# Mutating a minibinder against a DUF2321 protein

The target is a DUF2321 domain-containing protein from the bacterium Phascolarctobacterium faecium.

Target sequence: MGYYKTAKICLNGHLISSNIENHSADYPFCTSCGSKTITICQNCQAPIHGYYHVEGVISFGETTVPAFCHNCGEPYPWTKTFLETAEDMVDMFDELTPEQKLQLKETFPDLIVETPKSKLAALQASKLINGFQSAGKDIFISMLKEKVIDSLFLLMHLN

The site centres on the target's Val57 to Phe60 strand, flanked by Glu55, Gly56, Gly61 and Glu62. Nearby lie its strand residues Tyr51 and His53 and loop residues Ser18, Asn19, Asn22 and His23.

Starting binder: DREIYRKAYERMQKFLRERGIKHRTIEGPNGNIYIVLDPDQLNKIDLDKLYDIYMDIYEELKRQ

Predicted complex (target, then binder):
Amino acid sequence: MGYYKTAKICLNGHLISSNIENHSADYPFCTSCGSKTITICQNCQAPIHGYYHVEGVISFGETTVPAFCHNCGEPYPWTKTFLETAEDMVDMFDELTPEQKLQLKETFPDLIVETPKSKLAALQASKLINGFQSAGKDIFISMLKEKVIDSLFLLMHLN
Amino acid sequence: DREIYRKAYERMQKFLRERGIKHRTIEGPNGNIYIVLDPDQLNKIDLDKLYDIYMDIYEELKRQ
């Protein structure tokens, strides 16, 4: 049966190592962005899941950086920063009512990981975003593209 | 990117073949490539050592 090795990831979500048990990286700070690196959840101290080890199997491919802690459910720092930034940018859209801003903000957790609500969230977000020609729209869309699941982003058909 | 992982896979497969270690290749739905060792091969090679070799190959290819 398989088990996860421990990842080292910076606070901005850059993967430093997918397997600190076998290939320890000493980088206390990220070589890309300078942010502190971590190997454990900051809320419950559970090790961050990295490379999935299965006896007799070697996987060649990129390790996914997890969005939420598997032990306590809290968003990892890079997820929390993304959600807070996205919400702050939504608050800049003066054409949205307070209710519409809340509706849009509530879609983001289901856009960054696949859930049973993901397609509905994508359609709801698409409707709200495509209705505006605000000056910051292109920047906001670019930011969403970085974290939203590719298939959901395509479904949103953002202009 | 994906080319680096494919090149690393090719070097690892050659390494195993040269040593007579039986294995299979599986492609996953996300495009990842897996090398699977038959159960009777697990006593012939240390998987942690194979992972270290893979990481050394990956880092060499990344520098190019």

This 64-residue minibinder paired its second strand with the target's strand, set its first helix against target Phe60 and reached the loop residues with its third helix. All structures and binding effects here are computational predictions, not measurements. Below, residues belong to the binder unless marked as the target's.

## The paired strand and the third helix

Trial 1 introduced Ile33Leu + Leu47Met + Asp52Asn. Ile33 shared a backbone hydrogen bond with target Phe60, Leu47 lay against target His53, Glu55 and Gly56, and Asp52 grazed target Asn22 and His23. The combination was predicted to be advantageous and became the current lead.

Leu33 kept the backbone bond, Met47 settled on target Gly56 and Val57, and Asn52 hydrogen-bonded to the backbone of target Asn22. Binder Tyr51 also reached target Asn22, and Tyr54 reached target Ile58. Flexible methionine and a neutral amide may have seated the helix better, though no mutation was tested alone.

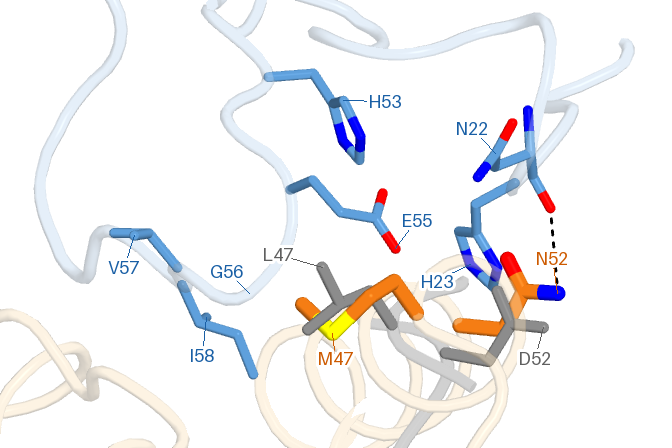
Leu47Met and Asp52Asn near target Asn22, His23, Gly56 and Val57, with old side chains gray, new ones orange and target residues blue. These views use one predicted model apiece and draw its polar contacts as dashes; some don't hold up in repeat predictions, and the text doesn't count them.

Trial 2 made Ile35Asn + Asp48Glu. Ile35 paired with the backbone of target Ile58 and touched target Phe60, while Asp48 rested on target Asn22. The prediction was severely damaging, and the binder could no longer be placed reliably. A polar amide beside a phenyl ring is a plausible cause, although the longer Glu48 may have contributed.

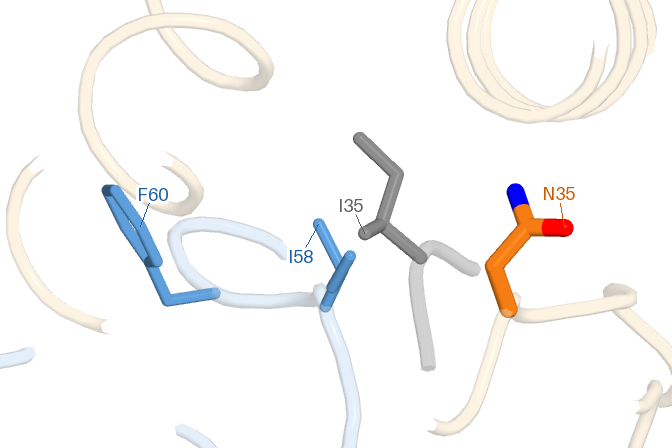
Ile35Asn beside target Ile58 and Phe60.

In trial 3, Tyr9Phe + Tyr51Trp changed two aromatic residues. Tyr9 touched target Phe60. Binder Tyr51 hydrogen-bonded to target Ser18 and contacted target Asn19, Asn22, His23 and Tyr51. This pair was predicted to be advantageous and was carried forward in the current lead.

Phe9 stayed on target Phe60. Trp51 kept target Asn19, Asn22 and Tyr51 but gave up the other contacts, including the hydrogen bond. The broader indole may cover this surface better, or position 9 may benefit from shedding its hydroxyl.

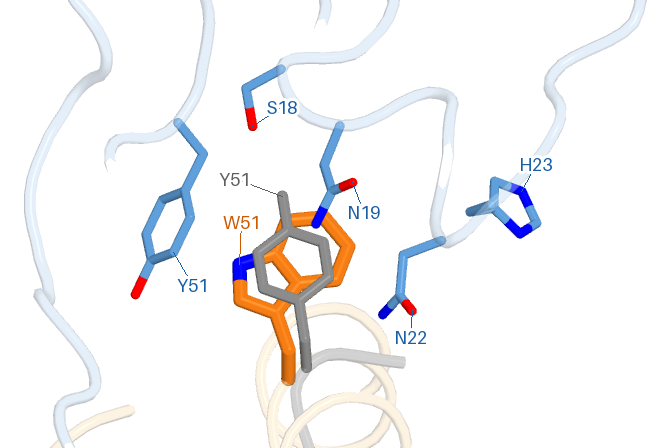
Binder Tyr51Trp among target Ser18, Asn19, Asn22, His23 and Tyr51.

## Along the strand and around it

Trial 4 tested Glu18Lys + Val36Ile. Glu18 had no lasting contact with the target, and Val36 lay on target Val57. Both together were predicted to be tolerated, without displacing the current lead. Lys18 remained outside the interface, Ile36 kept its predecessor's contact, and Met47 touched target Ile58. Isoleucine, like valine, branches at the beta carbon and suits a strand, which probably explains the small effect.

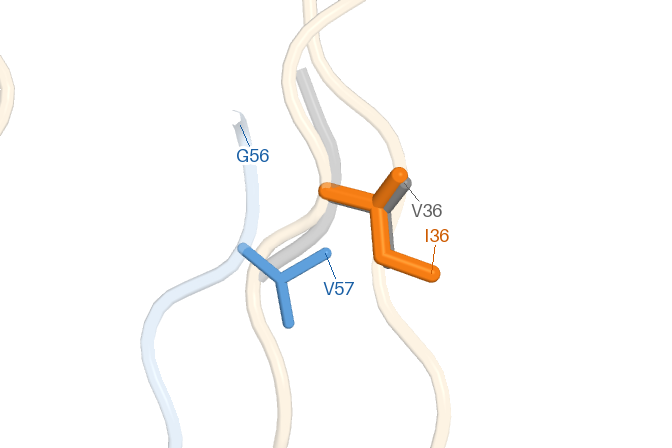
Val36Ile next to target Gly56 and Val57.

Trial 5 combined Phe9Asn + Val36Leu + Asn52Gln. Phe9 touched target Phe60 and Val36 touched target Val57, while Asn52 now only brushed target Asn22 and His23. The set was predicted to be highly damaging.

The replacements kept the same neighbours, and Leu42 gained target Gly56, but Tyr54 lost target Ile58. These modest changes hardly explain so large a drop. Short, polar Asn9 may cover the target's ring poorly, and Leu36 lacks beta branching.

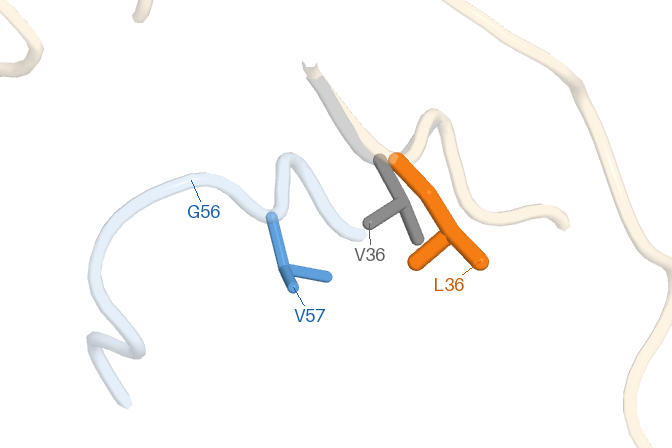
Val36Leu next to target Gly56 and Val57.

Trial 6 brought Asn32Asp + Leu33Ala. Asn32 skimmed target Phe60 and Gly61, and Leu33 made the backbone bond to target Phe60. The predicted effect was neutral, so the current lead stayed. Asp32 remained marginal and Ala33 preserved the bond, suggesting that position 33 needs no large side chain to pair with the target.

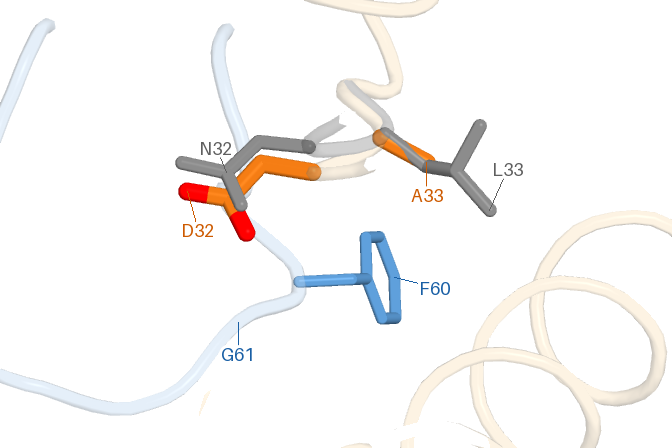
Leu33Ala and Asn32Asp near target Phe60 and Gly61.

Ile26Val + Val36Ile followed in trial 7. Ile26, in the first strand, had no steady target partner, whereas Val36 had target Val57. The pair was predicted to be tolerated but was not adopted. Val26 stayed clear, Ile36 held target Val57, and Met47 again reached target Ile58. An extra methyl group at position 36 apparently offered little.

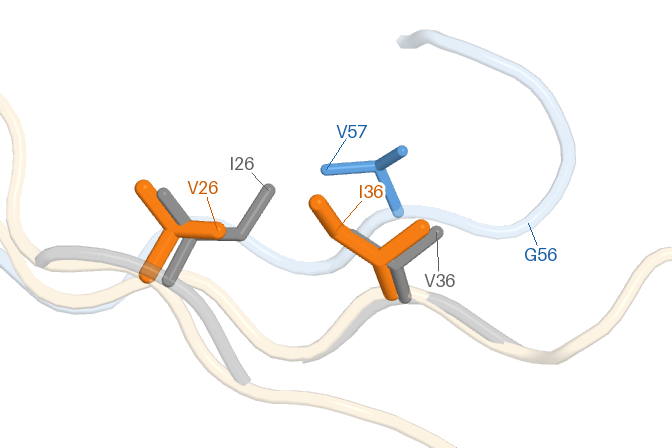
Val36Ile and Ile26Val, with target Gly56 and Val57.

Trial 8 applied Tyr34Trp + Leu37Ala + Leu50Arg. Tyr34 covered target Val57 and Ser59, Leu37 touched target Gly56 and paired with its backbone, and Leu50 met target Ile58. Together they were predicted to be damaging.

The binder shifted. Trp34 added a hydrogen bond to target Ser59, Ala37 kept only the backbone pairing, and Arg50 bonded to the backbone of target Ser59 amid target Tyr51, Ile58 and Phe60. Met12 and Pro39 gained contacts, but Val36, Met47 and Trp51 lost target Val57, Gly56 and Asn19, respectively. The new hydrogen bonds may not have repaid the disturbed packing and the cost of placing a charge among hydrophobic residues.

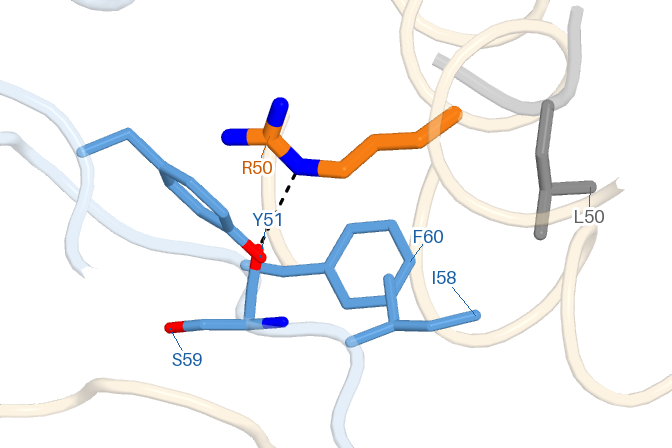
Leu50Arg among target Tyr51, Ile58, Ser59 and Phe60, with the old binder laid onto the new pose.

## The first helix and other flanking positions

Trial 9 made Tyr5Phe + Leu42Trp. Tyr5 spanned target Phe60, Gly61 and Glu62, and Leu42 was only just within reach of target Glu55 and Gly56. The result was predicted to be neutral, leaving the current lead in place. Phe5 kept the same partners, Trp42 lay more fully on its neighbours, and Met47 and Trp51 reached target Ile58. Added packing at this exposed edge may be worth little.

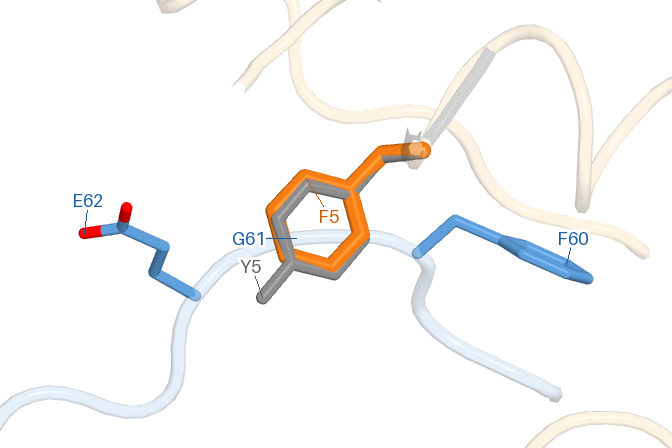
Tyr5Phe against target Phe60, Gly61 and Glu62.

In trial 10, the mutations were Tyr5Phe + Asn32Asp + Tyr34Leu. Tyr5 lay along target Phe60 to Glu62, Asn32 grazed target Phe60 and Gly61, and Tyr34 touched target Val57 and Ser59. The trio was predicted to be tolerated, with no gain to carry forward. Phe5 and Asp32 behaved like the originals, Leu34 kept only target Ser59, and Met47 added target Ile58. A ring at position 34 therefore seemed dispensable.

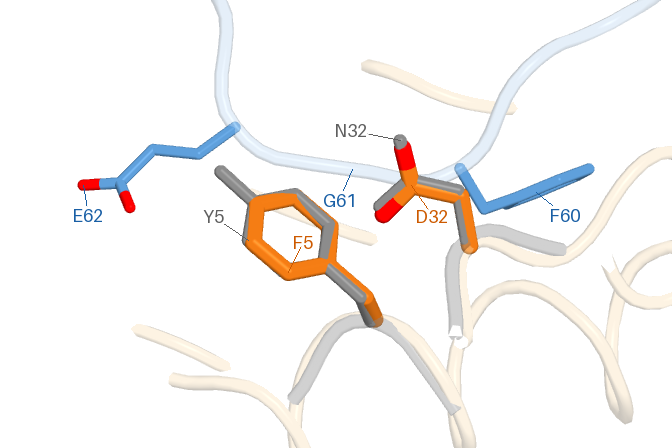
Tyr5Phe and Asn32Asp near target Phe60, Gly61 and Glu62.

Trial 11 paired Phe9Arg + Leu50Phe, replacing residues that rested on target Phe60 and Ile58, respectively. Predicted binding was essentially unchanged, as was the current lead. Both contacts survived, Tyr5 bonded to the backbone of target Glu62, and Met47 and Trp51 touched target Ile58, while Leu37 lost its packing on target Gly56. Arginine's long chain and flat tip can lie against a ring, and Phe50 presumably preserved the hydrophobic character of leucine.

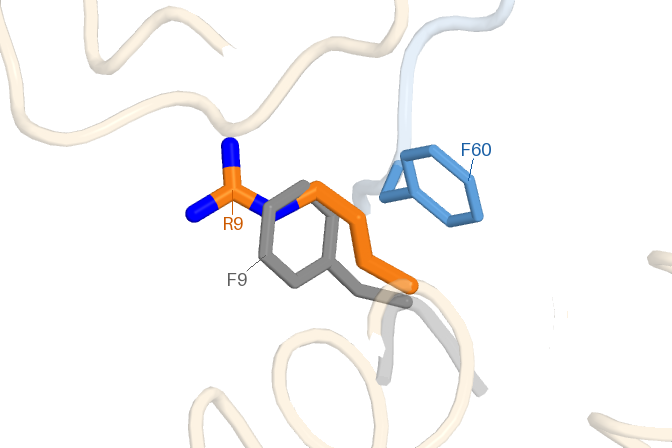
Phe9Arg beside target Phe60.

Trial 12 used Tyr5Phe + Ile35Val + Asp48Asn. Tyr5 contacted target Phe60 to Glu62, Ile35 paired with target Ile58 and touched target Phe60, and Asp48 lay on target Asn22 with a backbone hydrogen bond. These were predicted to be tolerated, and the current lead was retained. Each replacement reproduced those interactions, probably because shapes changed little. Met47 gained target Ile58, and Leu37 packed less on target Gly56.

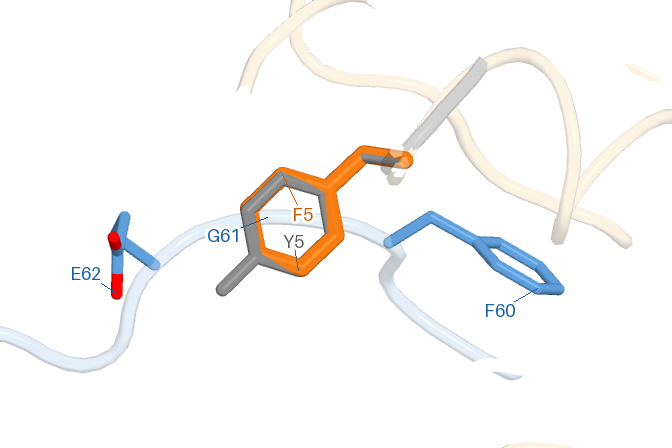
Tyr5Phe alongside target Phe60, Gly61 and Glu62.

## Side chains facing target Gly56 to Phe60

Trial 13 tested Met47Val + Tyr54Phe. Met47 sat on target Gly56, and Tyr54 touched target Ile58 and Phe60. The prediction for this pair was damaging. Val47 made only glancing contacts, Phe54 lost target Ile58, and Ala8 lost target Phe60. Valine may be too short here and is a poor helix former, though the missing hydroxyl at position 54 could also matter.

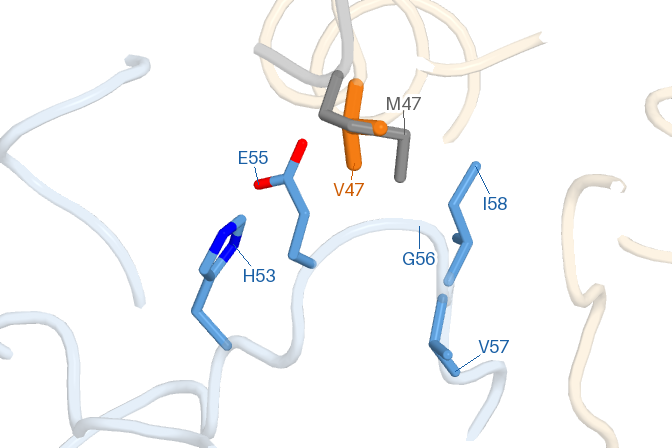
Met47Val near target His53 and Glu55 to Ile58.

Trial 14 introduced Ala8Gly + Leu33Glu + Trp51Pro. Ala8 touched target Phe60, Leu33 paired with that residue's backbone, and Trp51 covered target Asn19, Asn22 and Tyr51. The set was predicted to be severely damaging, with no dependable arrangement of the complex. Glycine and proline can both destabilize helices, and Glu33 put a charge near the target's ring, so any could be responsible.

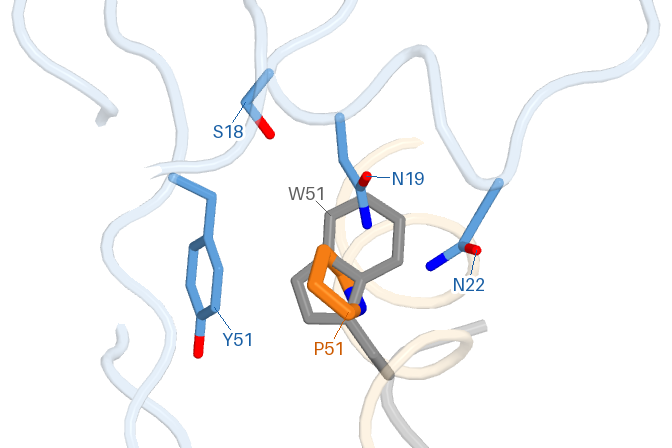
Trp51Pro near target Ser18, Asn19, Asn22 and Tyr51.

Leu33Glu + Val36Tyr + Met47Ala made up trial 15. The original residues met the target's Phe60 backbone, Val57 and Gly56, respectively. A strongly damaging effect was predicted, and the binder's position became uncertain. Tyr36 may have crowded the strand while Ala47 removed packing. Glu33 was shared with the previous trial, making it a suspect without isolating it.

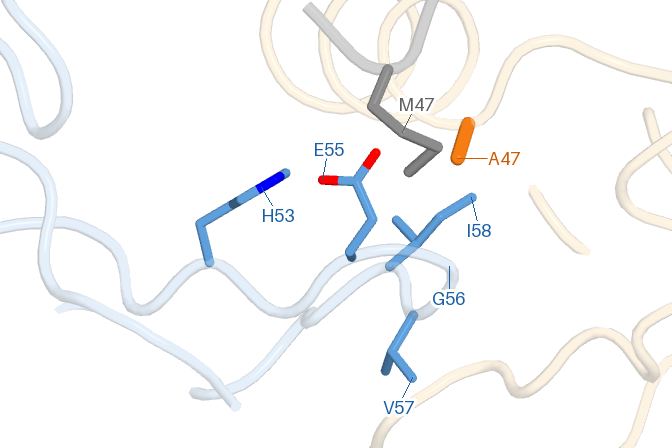
Met47Ala near target His53 and Glu55 to Ile58.

Trial 16 made Met12Thr + Phe15Tyr. Met12 touched target Phe60, while Phe15 had no persistent target contact. The pair was predicted to be tolerated and was not carried forward. Thr12 still reached the ring and Tyr15 stayed clear. Ala8 and Leu37 lost packing on target Phe60 and Gly56, respectively, perhaps offset by Met47 and Trp51 reaching target Ile58.

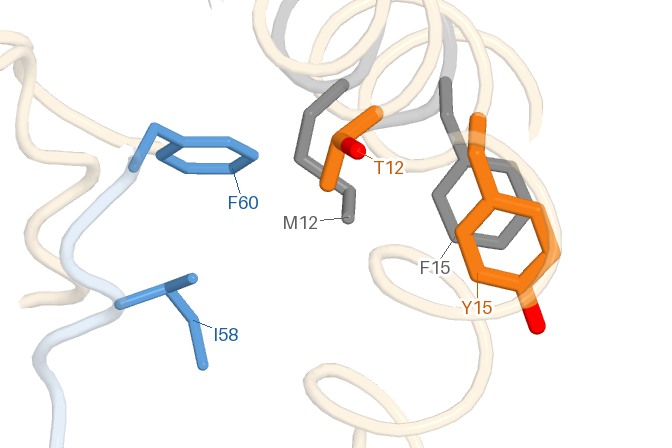
Met12Thr and Phe15Tyr, with target Ile58 and Phe60.

Trial 17 combined Ala8Glu + Ile35Arg. Both original side chains touched target Phe60, and Ile35 also paired with target Ile58. This was predicted to be highly damaging, and no credible binding mode emerged. Larger, charged residues probably could not fit in the close, nonpolar surroundings of the target's ring.

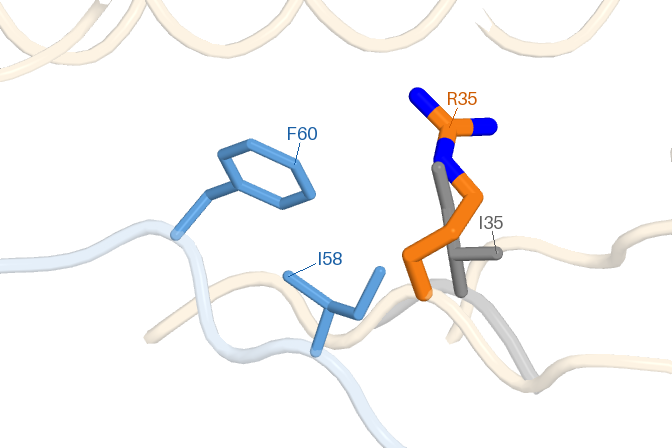
Ile35Arg beside target Ile58 and Phe60.

## What the target wants from a binder

The best design came from trial 3 and carried Tyr9Phe + Ile33Leu + Leu47Met + Tyr51Trp + Asp52Asn. It was predicted to bind far better than the start, with a confidently modelled interface.

Final binder: DREIYRKAFERMQKFLRERGIKHRTIEGPNGNLYIVLDPDQLNKIDMDKLWNIYMDIYEELKRQ

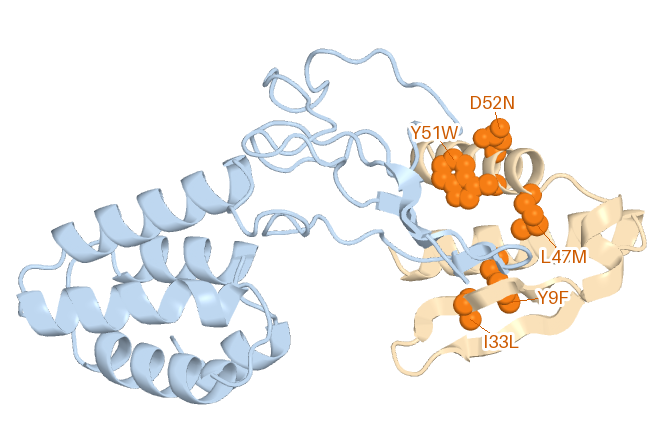
The final complex, with the target pale blue, the binder pale orange and side chains that differ from the start as orange spheres.

The predictions favor a strand whose positions 33, 35 and 37 pair with the backbone of target Phe60, Ile58 and Gly56. Valine or isoleucine suited positions 35 and 36, while position 33 accepted leucine or alanine. Around target Phe60, they favor aromatic residues at 5 and 54, alanine at 8 and a long or aromatic side chain at 9, with more freedom at 12.

On the third helix, they favor methionine at 47, a hydrophobic residue at 50 against target Ile58, and tryptophan at 51 with aspartate or asparagine at 48 near target Asn22.

Because mutations came in groups, the warnings are inferences. The predictions argue against charge at 8, 33, 35 or 50, asparagine at 9 or 35, leucine or tyrosine at 36, short side chains at 47, and glycine or proline in the contacting helices. Extra contacts alone did not guarantee better predicted binding.